# Nanobody substitutions at the NifQ interface

The target is the bacterial nitrogen fixation protein NifQ: MSALHLSRPLLNAEQVWLASSHGLPNDRWLARMLASQRFGHSALPDGLGLTPADFEVLLQRHFPGLGQAPGAVLPAASHRRDDCQALEQLLLSHRAGNDPSETWMASILAHGCLGGDHLWYDLGLWSRDDLSALLASNFPALAEQNRFNMKWKKFLYRLLCAGRYCRSPSCQDCIEFSECFGPES

The starting nanobody, numbered sequentially along its chain, is: ELQLVESGGGLVQAGGSLTVSCAASGFTSSINAMGWSRQAPGKERELVAMISSRGRISYADTVEGRFTISRDNAKNTLYLQMNSLKPEDTAMYYCVAVIFRLGPITLDFDEYWGQGTQVTVSG

Predicted structure:
């Protein structure tokens, strides 16, 4: 298990985001993701992988202290549709159903799964414990199914390849097979 | 031409209390959050407290429970009440104003700093 080395600039950035936040449960993890992205400690695309419209709504809900958000020119999202869409649907089908941010979080997590490292690290979270708490809050059924602490990317792709949401007939066709089934360290 | 002027620093004994203040002037209507950052000799700046324009507050773990940030909007003045001071709190304390920007690639923020006020805690 690994945790990010927490530098002062990173901690300072988190505090800036939290001061502007609404105090909602996802605000803490969103603040960490945004702070990490500022310093290049994230594999997430611009806007955390969300469309510009969805990202703007997320900011209005979770960071109202920003005031009036300027119109952003984000690059057109380039998604690997087959993997990202299937992962997003898997997550959505297991959402808690308590808050609209669960739908944004599903897209964010799916984009993090396309990275080459541990999911918590690719998301720009600061530890596996952050990710576990995030999943327990937003996708409790998945958190319960992974109670034996399988590597999260491995767990998610395994569910996908078991035919529930995978378009491929076998796990060998998953383009992230070696990364998903490597040891958790 | 946003200007931030700190005052109230000084020498205080360990266990004591001190309040520092920051007067903001100029183009203050764009400020999204204000706070206090400190820098001890040989260390990086540490953001210890922030308050947003809507009153949401955050503290660094190192000062939570001992420091209280507040703002008087009528005077455009920010305060930091520091209690139970320790020698480790010795630092230059800077007022910080934050303006958020959505850049072409990512959401970011700019920081504006005052000149600082020295707080020295003697053991």
């Amino acid at each position: 298990m690994s945790a990010l080395h927490l530098s002062r600039p990173l901690l300072n950035a988190e505090q800036v985001w939290l001061a502007s936040s609404h105090g909602l449960p996802n605000d803490r993890w969103l603040a960490r993701m945004l702070a990490s992205q500022r310093f290049g400690h994230s594999a997430l695309p611009d806007g955390l992988g969300l469309t510009p419209a969805d990202f703007e709504v997320l900011l209005q809900r979770h960071f109202p202290g920003l005031g009036q958000a300027p119109g952003a020119v984000l690059p057109a999202a380039s998604h690997r549709r087959d993997d990202c869409q299937a992962l997003e649907q898997l997550l959505l089908s297991h959402r808690a159903g308590n808050d609209p941010s669960e739908t944004w979080m599903a897209s964010i997590l799916a984009h993090g799964c396309l990275g080459g490292d541990h999911l918590w690290y690719d998301l720009g979270l600061w530890s596996r414990d952050d990710l576990s708490a995030l999943l327990a809050s937003n996708f409790p059924a998945l958190a319960e199914q992974n109670r034996f602490n399988m590597k999260w990317k491995k767990f998610l792709y395994r569910l996908l390849c078991a035919g529930r949401y995978c378009r491929s007939p076998s796990c060998q066709d998953c383009i992230e097979f070696s990364e998903c089934f490597g040891p958790e360290s | 031409e946003l200007q931030l002027v700190e005052s109230g620093g000084g020498l205080v004994q360990a266990g004591g209390s001190l309040t520092v203040s920051c007067a903001a002037s100029g183009f203050t209507s764009s400020i999204n959050a204000m706070g206090w950052s400190r820098q001890a000799p040989g260390k990086e700046r540490e953001l210890v407290a922030m308050i947003s324009s809507r009153g949401r507050i955050s503290y660094a773990d190192t000062v939570e429970g001992r420091f209280t940030i507040s703002r008087d909007n009528a005077k455009n003045t920010l305060y930091l009440q520091m209690n139970s001071l320790k020698p480790e709190d010795t630092a230059m304390y800077y007022c910080v104003a934050v303006i958020f920007r959505l850049g072409p690639i990512t959401l970011d923020f700019d920081e504006y700093w005052g000149q600082g006020t020295q707080v020295t805690v003697s053991g």

All structures here are predictions, and every effect on binding is computed from them rather than measured.

## The CDR3 and CDR2 loops

Round 1 makes the substitution P104G in the binder's CDR3, where Pro104 only grazes target Val73 and Leu74. Predicted affinity is about the same, so the starting design remains the current lead. Gly104 brushes target Ala72, and binder Arg56 gains a hydrogen bond to the backbone of target Ser21. Since rigid proline and flexible glycine serve about equally, this position probably contributes little.

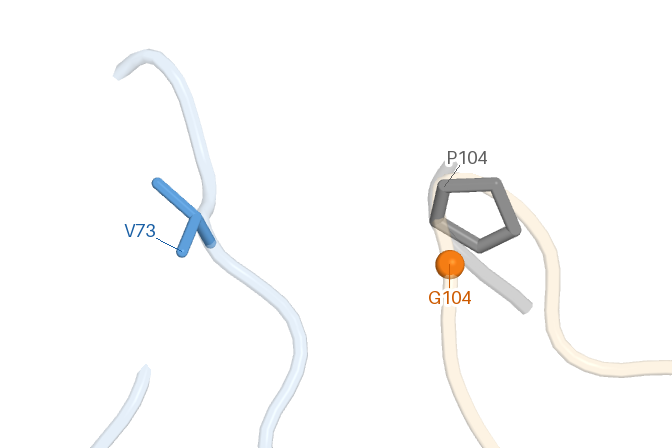
P104G beside target Val73, with the old side chain in gray, the new residue in orange and the target in blue. Throughout, dashed lines are the polar contacts of just the one model drawn; the text follows the consensus of the predictions, so the two can differ.

Round 2 tries M50S in CDR2, where Met50 rests against target Ala19. Predicted affinity falls, and the lead keeps methionine. The variant cannot be placed reliably on NifQ, so its contacts are unknown. A short, polar serine probably fails to cover the nonpolar spot that methionine reaches.

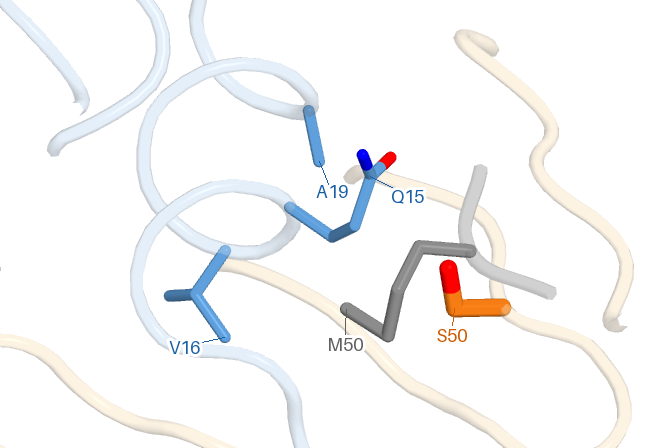
M50S with target Gln15, Val16 and Ala19.

In round 3, F100L replaces a CDR3 ring that lies against target Val16, Trp17, Ser20 and Leu66. The variant is expected to be a weaker binder and is set aside. Its modelled position is too uncertain to show contacts. Leucine is still hydrophobic, which suggests that this patch also needs the size or flat shape of phenylalanine.

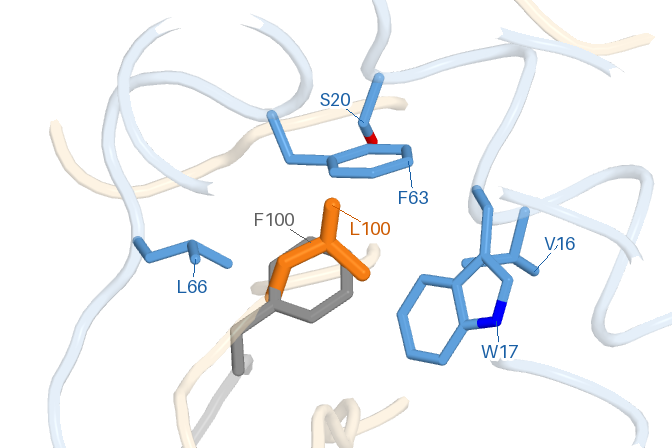
F100L with target Val16, Trp17, Ser20, Phe63 and Leu66.

Round 4 introduces R56N in CDR2, where Arg56 leans on target Ala19. Predicted affinity holds steady, and the lead is unchanged. Asn56 hydrogen-bonds to the backbone of target Ser21, and binder Ser58 now meets Ala19. However, binder Ser52 loses its hydrogen bond to the Ala19 backbone, and binder Phe109 loses its packing with target Trp17. These gains and losses may cancel.

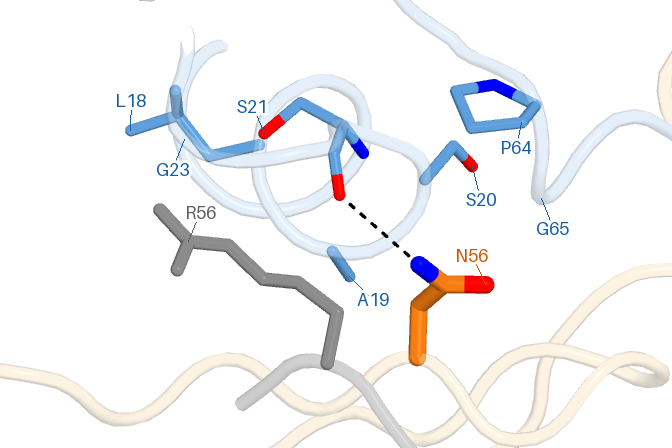
R56N with target Leu18, Ala19, Ser20, Ser21 and Pro64.

Round 5 combines L102K+F109Q in CDR3. Leu102 touches target Pro70, while Phe109 sits against target Ala13, Val16, Trp17 and Arg38 and hydrogen-bonds to that arginine through its own backbone. Predicted affinity falls, and neither substitution is kept. No dependable model of the complex emerges. Both changes put polar groups where hydrophobic ones were packed, so either could be responsible.

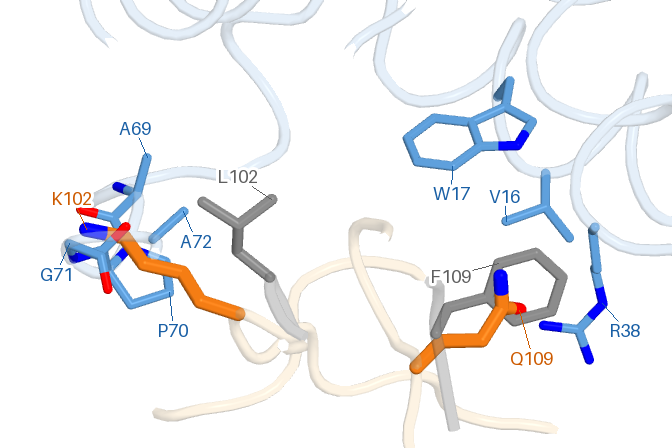
L102K+F109Q laid onto the earlier design's pose, with target Val16, Trp17, Arg38, Ala69 and Pro70.

## CDR1 and the target backbone at Leu66

Round 6 tests N32E in CDR1, where Asn32 hydrogen-bonds to the backbone of target Leu66. A weaker binder is expected, so the lead stays as it is. How this variant sits on NifQ is unclear. Glutamate is longer and negatively charged, which may suit it poorly to a place near backbone carbonyl oxygens.

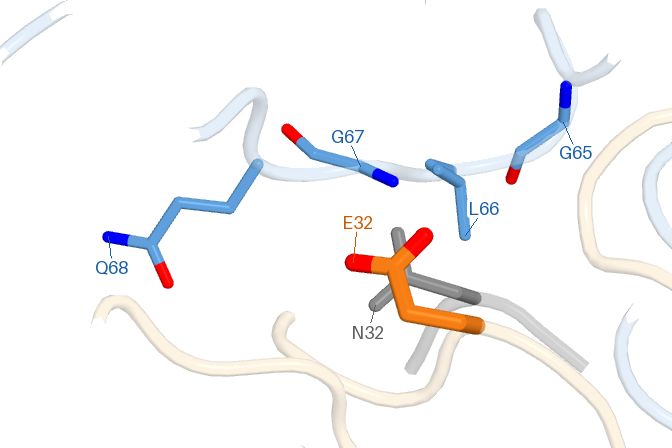
N32E with target Gly65, Leu66, Gly67 and Gln68.

Round 7 replaces the same hydrogen-bonding asparagine through N32S. Predicted affinity hardly moves, and the lead retains Asn32. Ser32 makes only glancing contact with target Gly65. The bond to Leu66 thus appears dispensable, and glutamate's penalty more likely comes from its charge or length.

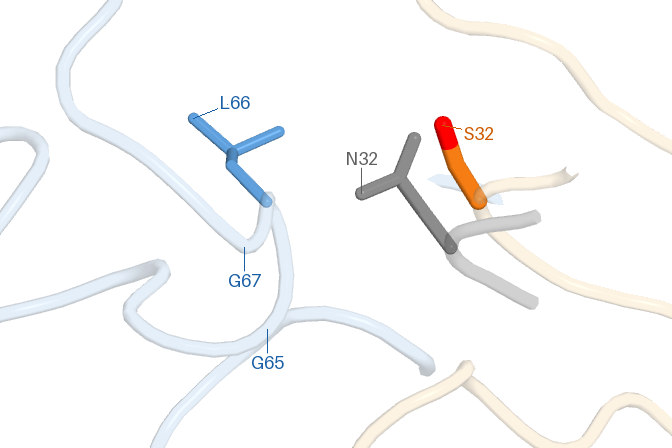
N32S with target Gly65, Leu66 and Gly67.

## CDR3 against target Val16 and Trp17

Round 8 pairs P104Q+F109R, changing the proline near target Val73 and Leu74 and the ring that meets target Ala13, Val16, Trp17 and Arg38. Predicted affinity falls, and the pair is dropped. There is no trustworthy geometry to inspect. Arg109 would bring a positive charge onto a largely nonpolar patch beside Arg38, a plausible cause, although its effect cannot be separated from that of Gln104.

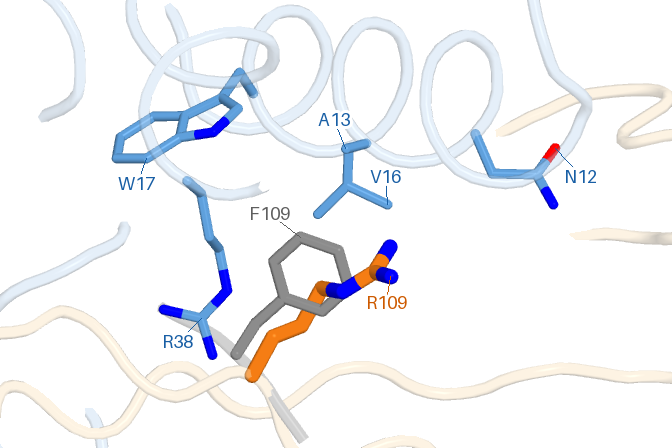
F109R with target Asn12, Ala13, Val16, Trp17 and Arg38.

In round 9, F100H puts a different ring where Phe100 contacts target Val16, Trp17, Ser20 and Leu66. This variant is expected to be a weaker binder than the current lead and is not kept. Its placement is also unresolved. Histidine is aromatic but smaller and more polar, so together with the leucine result it suggests that the site prefers a side chain both aromatic and hydrophobic.

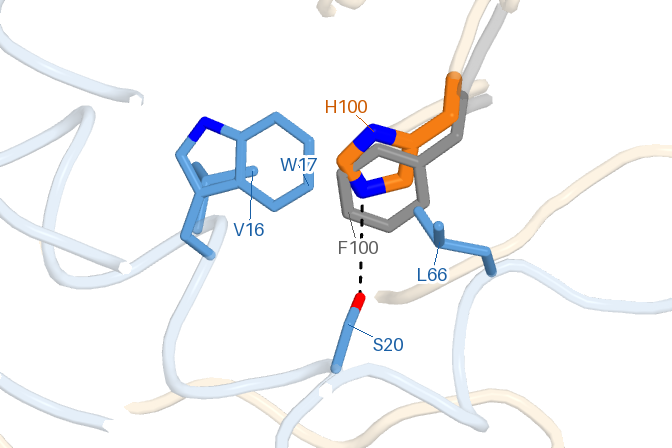
F100H with target Val16, Trp17, Ser20 and Leu66.

## CDR2 and the CDR3 contacts with the target helices

Round 10 makes R54I in CDR2. Arg54 lies against target Pro64 and hydrogen-bonds to its backbone. Predicted affinity rises, and this variant becomes the current lead. Ile54 gives up the hydrogen bond but packs against target Pro64 and Gly65. A compact nonpolar side chain probably suits this uncharged surface better than arginine, which is costly to immobilize and to strip of water.

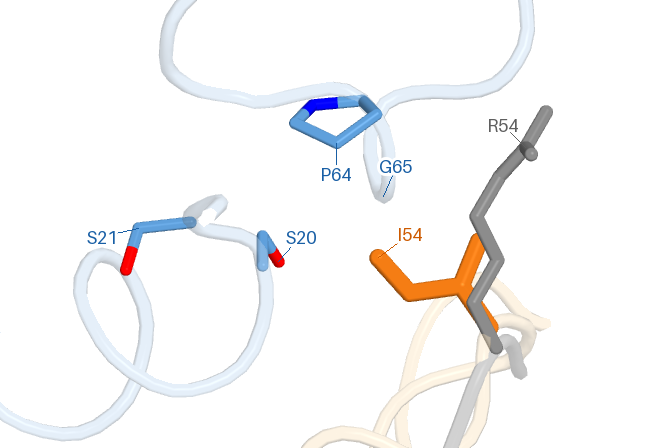
R54I with target Ser20, Ser21, Pro64 and Gly65.

Round 11 adds L107W+F109L to that lead. Leu107 nestles among target Trp17, Phe55 and Leu59, and Phe109 still covers target Ala13, Val16, Trp17 and Arg38. Predicted affinity falls sharply, and both substitutions are discarded. The complex is too uncertain to read. Tryptophan may crowd the space at 107 while leucine underfills that at 109, but this round cannot apportion the loss.

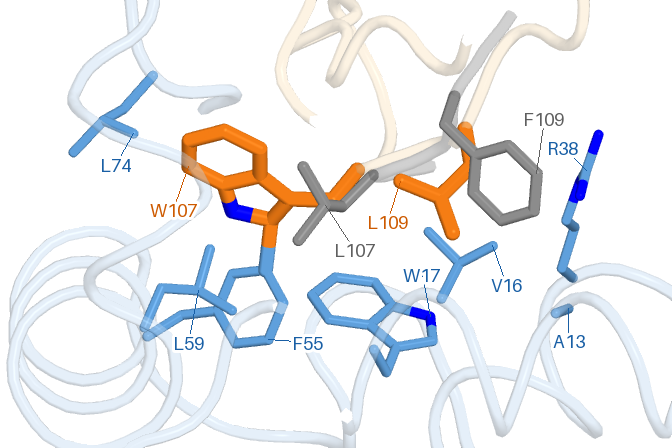
L107W+F109L with target Ala13, Val16, Trp17, Arg38, Phe55 and Leu59.

Round 12 tries R56G+F109W. In the current lead, Arg56 packs against target Ala19 and Ser21 and hydrogen-bonds to the Ser21 side chain and the backbone of target Leu18 and Ser21. Phe109 has the same packing as before, along with its backbone bond to target Arg38. The variant is expected to be a much stronger binder and becomes the current lead, carrying R54I+R56G+F109W.

Gly56 only skims Ala19 and Ser21. Trp109 meets the same target residues as phenylalanine did, without the backbone bond. Elsewhere, binder Met50 gains packing with target Val16, while binder Ser58 packs against target Gln15 and the backbone of binder Tyr59 hydrogen-bonds to it. Binder Val98, Phe100 and Asp108 lose packing with target Val16, Ser20 and Arg38, respectively. The larger indole ring may cover its patch more fully, and glycine may let CDR2 settle differently, but neither substitution is tested alone.

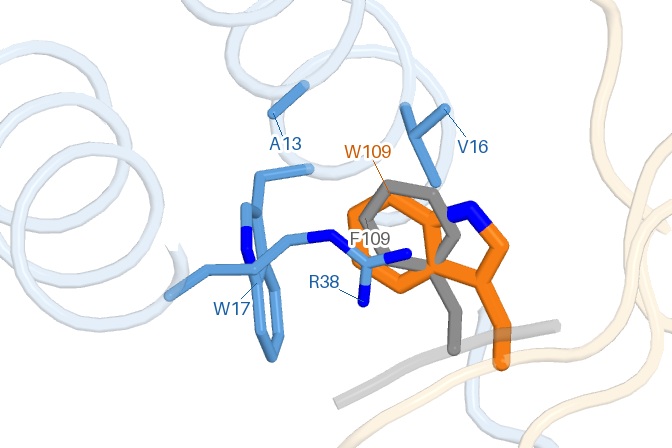
F109W with target Ala13, Val16, Trp17 and Arg38.

## The two sides of the CDR3 loop

Round 13 makes V98A near the start of CDR3, where Val98 is now only in light contact with target Val16. Predicted affinity falls steeply, so valine stays. Ala98 has no consistent contact with NifQ, and binder Trp109 loses its packing against target Trp17. Valine's own contact seems too slight to explain the loss, so it may instead support the loop and help position Trp109.

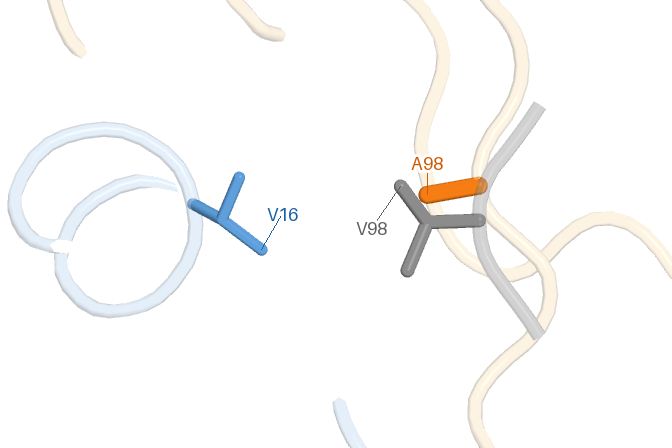
V98A with target Val16.

Round 14 enlarges the same lightly touching valine with V98I. Predicted affinity is essentially unchanged, and the lead keeps Val98. Ile98 likewise just reaches target Val16. This fits a supporting role that either branched side chain can fill but alanine cannot.

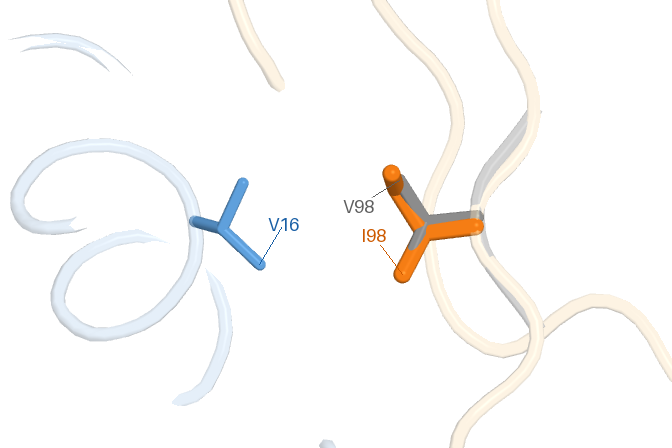
V98I with target Val16.

In round 15, W109L replaces the indole that spans target Ala13, Val16, Trp17 and Arg38. A far weaker binder is expected, and tryptophan is retained. Leu109 packs only against Arg38. The backbone hydrogen bonds from binder Arg45 to target Asn12 and from binder Tyr59 to target Gln15 disappear, as does the packing of binder Leu107 with target Leu59. This single substitution suggests that a broad ring at 109 helps seat the whole nanobody, though it does not compare tryptophan with phenylalanine.

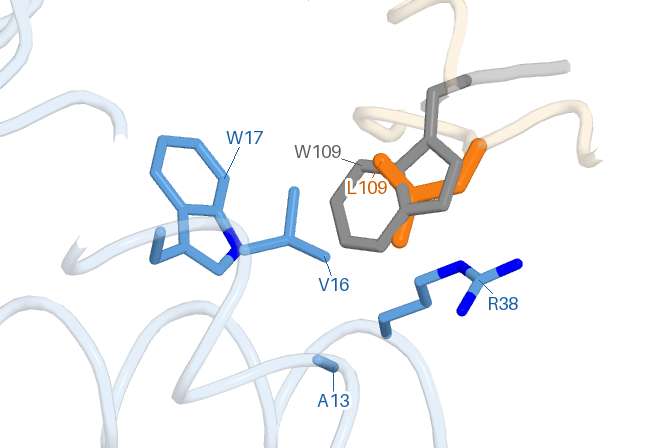
W109L with target Ala13, Val16, Trp17 and Arg38.

Round 16 tests L107V, where the current lead's Leu107 contacts target Trp17, Leu59 and Leu66. Predicted affinity rises, and the substitution joins the lead. Val107 keeps those partners and adds target Phe55. Nearby, binder Ile105 gains packing with target Asp46 and Pro52 and a backbone-to-backbone hydrogen bond with target Gly47. The shorter side chain probably lets the loop lie closer to NifQ while still filling the hydrophobic site.

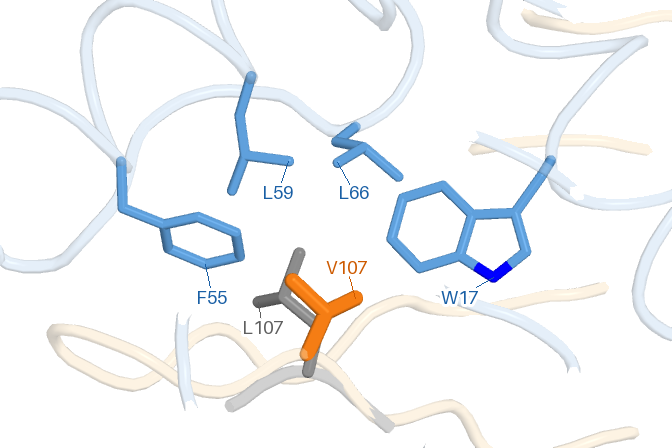
L107V with target Trp17, Phe55, Leu59 and Leu66.

## The interface as a whole

The best design of the series carries R54I+R56G+L107V+F109W and is expected to be a much stronger binder than the starting nanobody. Its sequence is: ELQLVESGGGLVQAGGSLTVSCAASGFTSSINAMGWSRQAPGKERELVAMISSIGGISYADTVEGRFTISRDNAKNTLYLQMNSLKPEDTAMYYCVAVIFRLGPITVDWDEYWGQGTQVTVSG

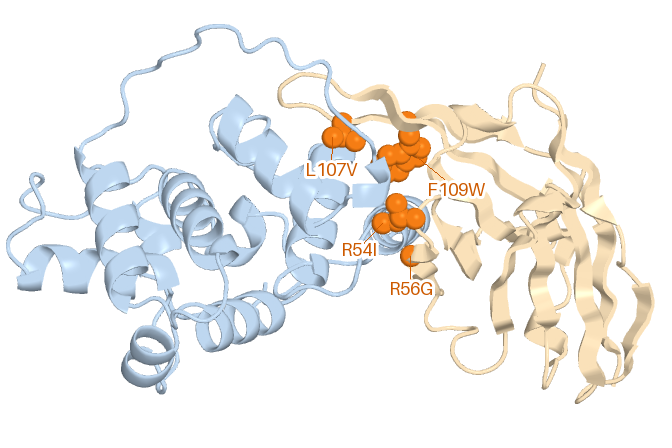
The whole final complex, with NifQ in pale blue, the binder in pale orange and the side chains that differ from the start as orange spheres.

The predictions favor a binder whose CDR3 lays closely fitted hydrophobic side chains around target Val16 and Trp17. Binder position 109 calls for a broad aromatic ring, tryptophan in the best design, and position 100 prefers phenylalanine to leucine or histidine. Position 107 does best with a compact valine against target Trp17, Phe55, Leu59 and Leu66. Position 98 favors valine or isoleucine despite making little direct contact.

In CDR2, the predictions favor methionine at 50 over target Val16 and Ala19, and isoleucine at 54 beside target Pro64 and Gly65. Position 56 does not need arginine and accepts glycine, at least alongside Trp109. Binder Glu46 and Asp108 form modelled salt bridges with target Arg8 and Arg38, respectively, though no round tests their importance.

The changes to avoid are smaller or more polar side chains at binder positions 50 and 100, alanine at 98, leucine at 109 and glutamate at 32. Polar residues at 109 and tryptophan at 107 also look unfavorable, but that evidence comes only from paired substitutions.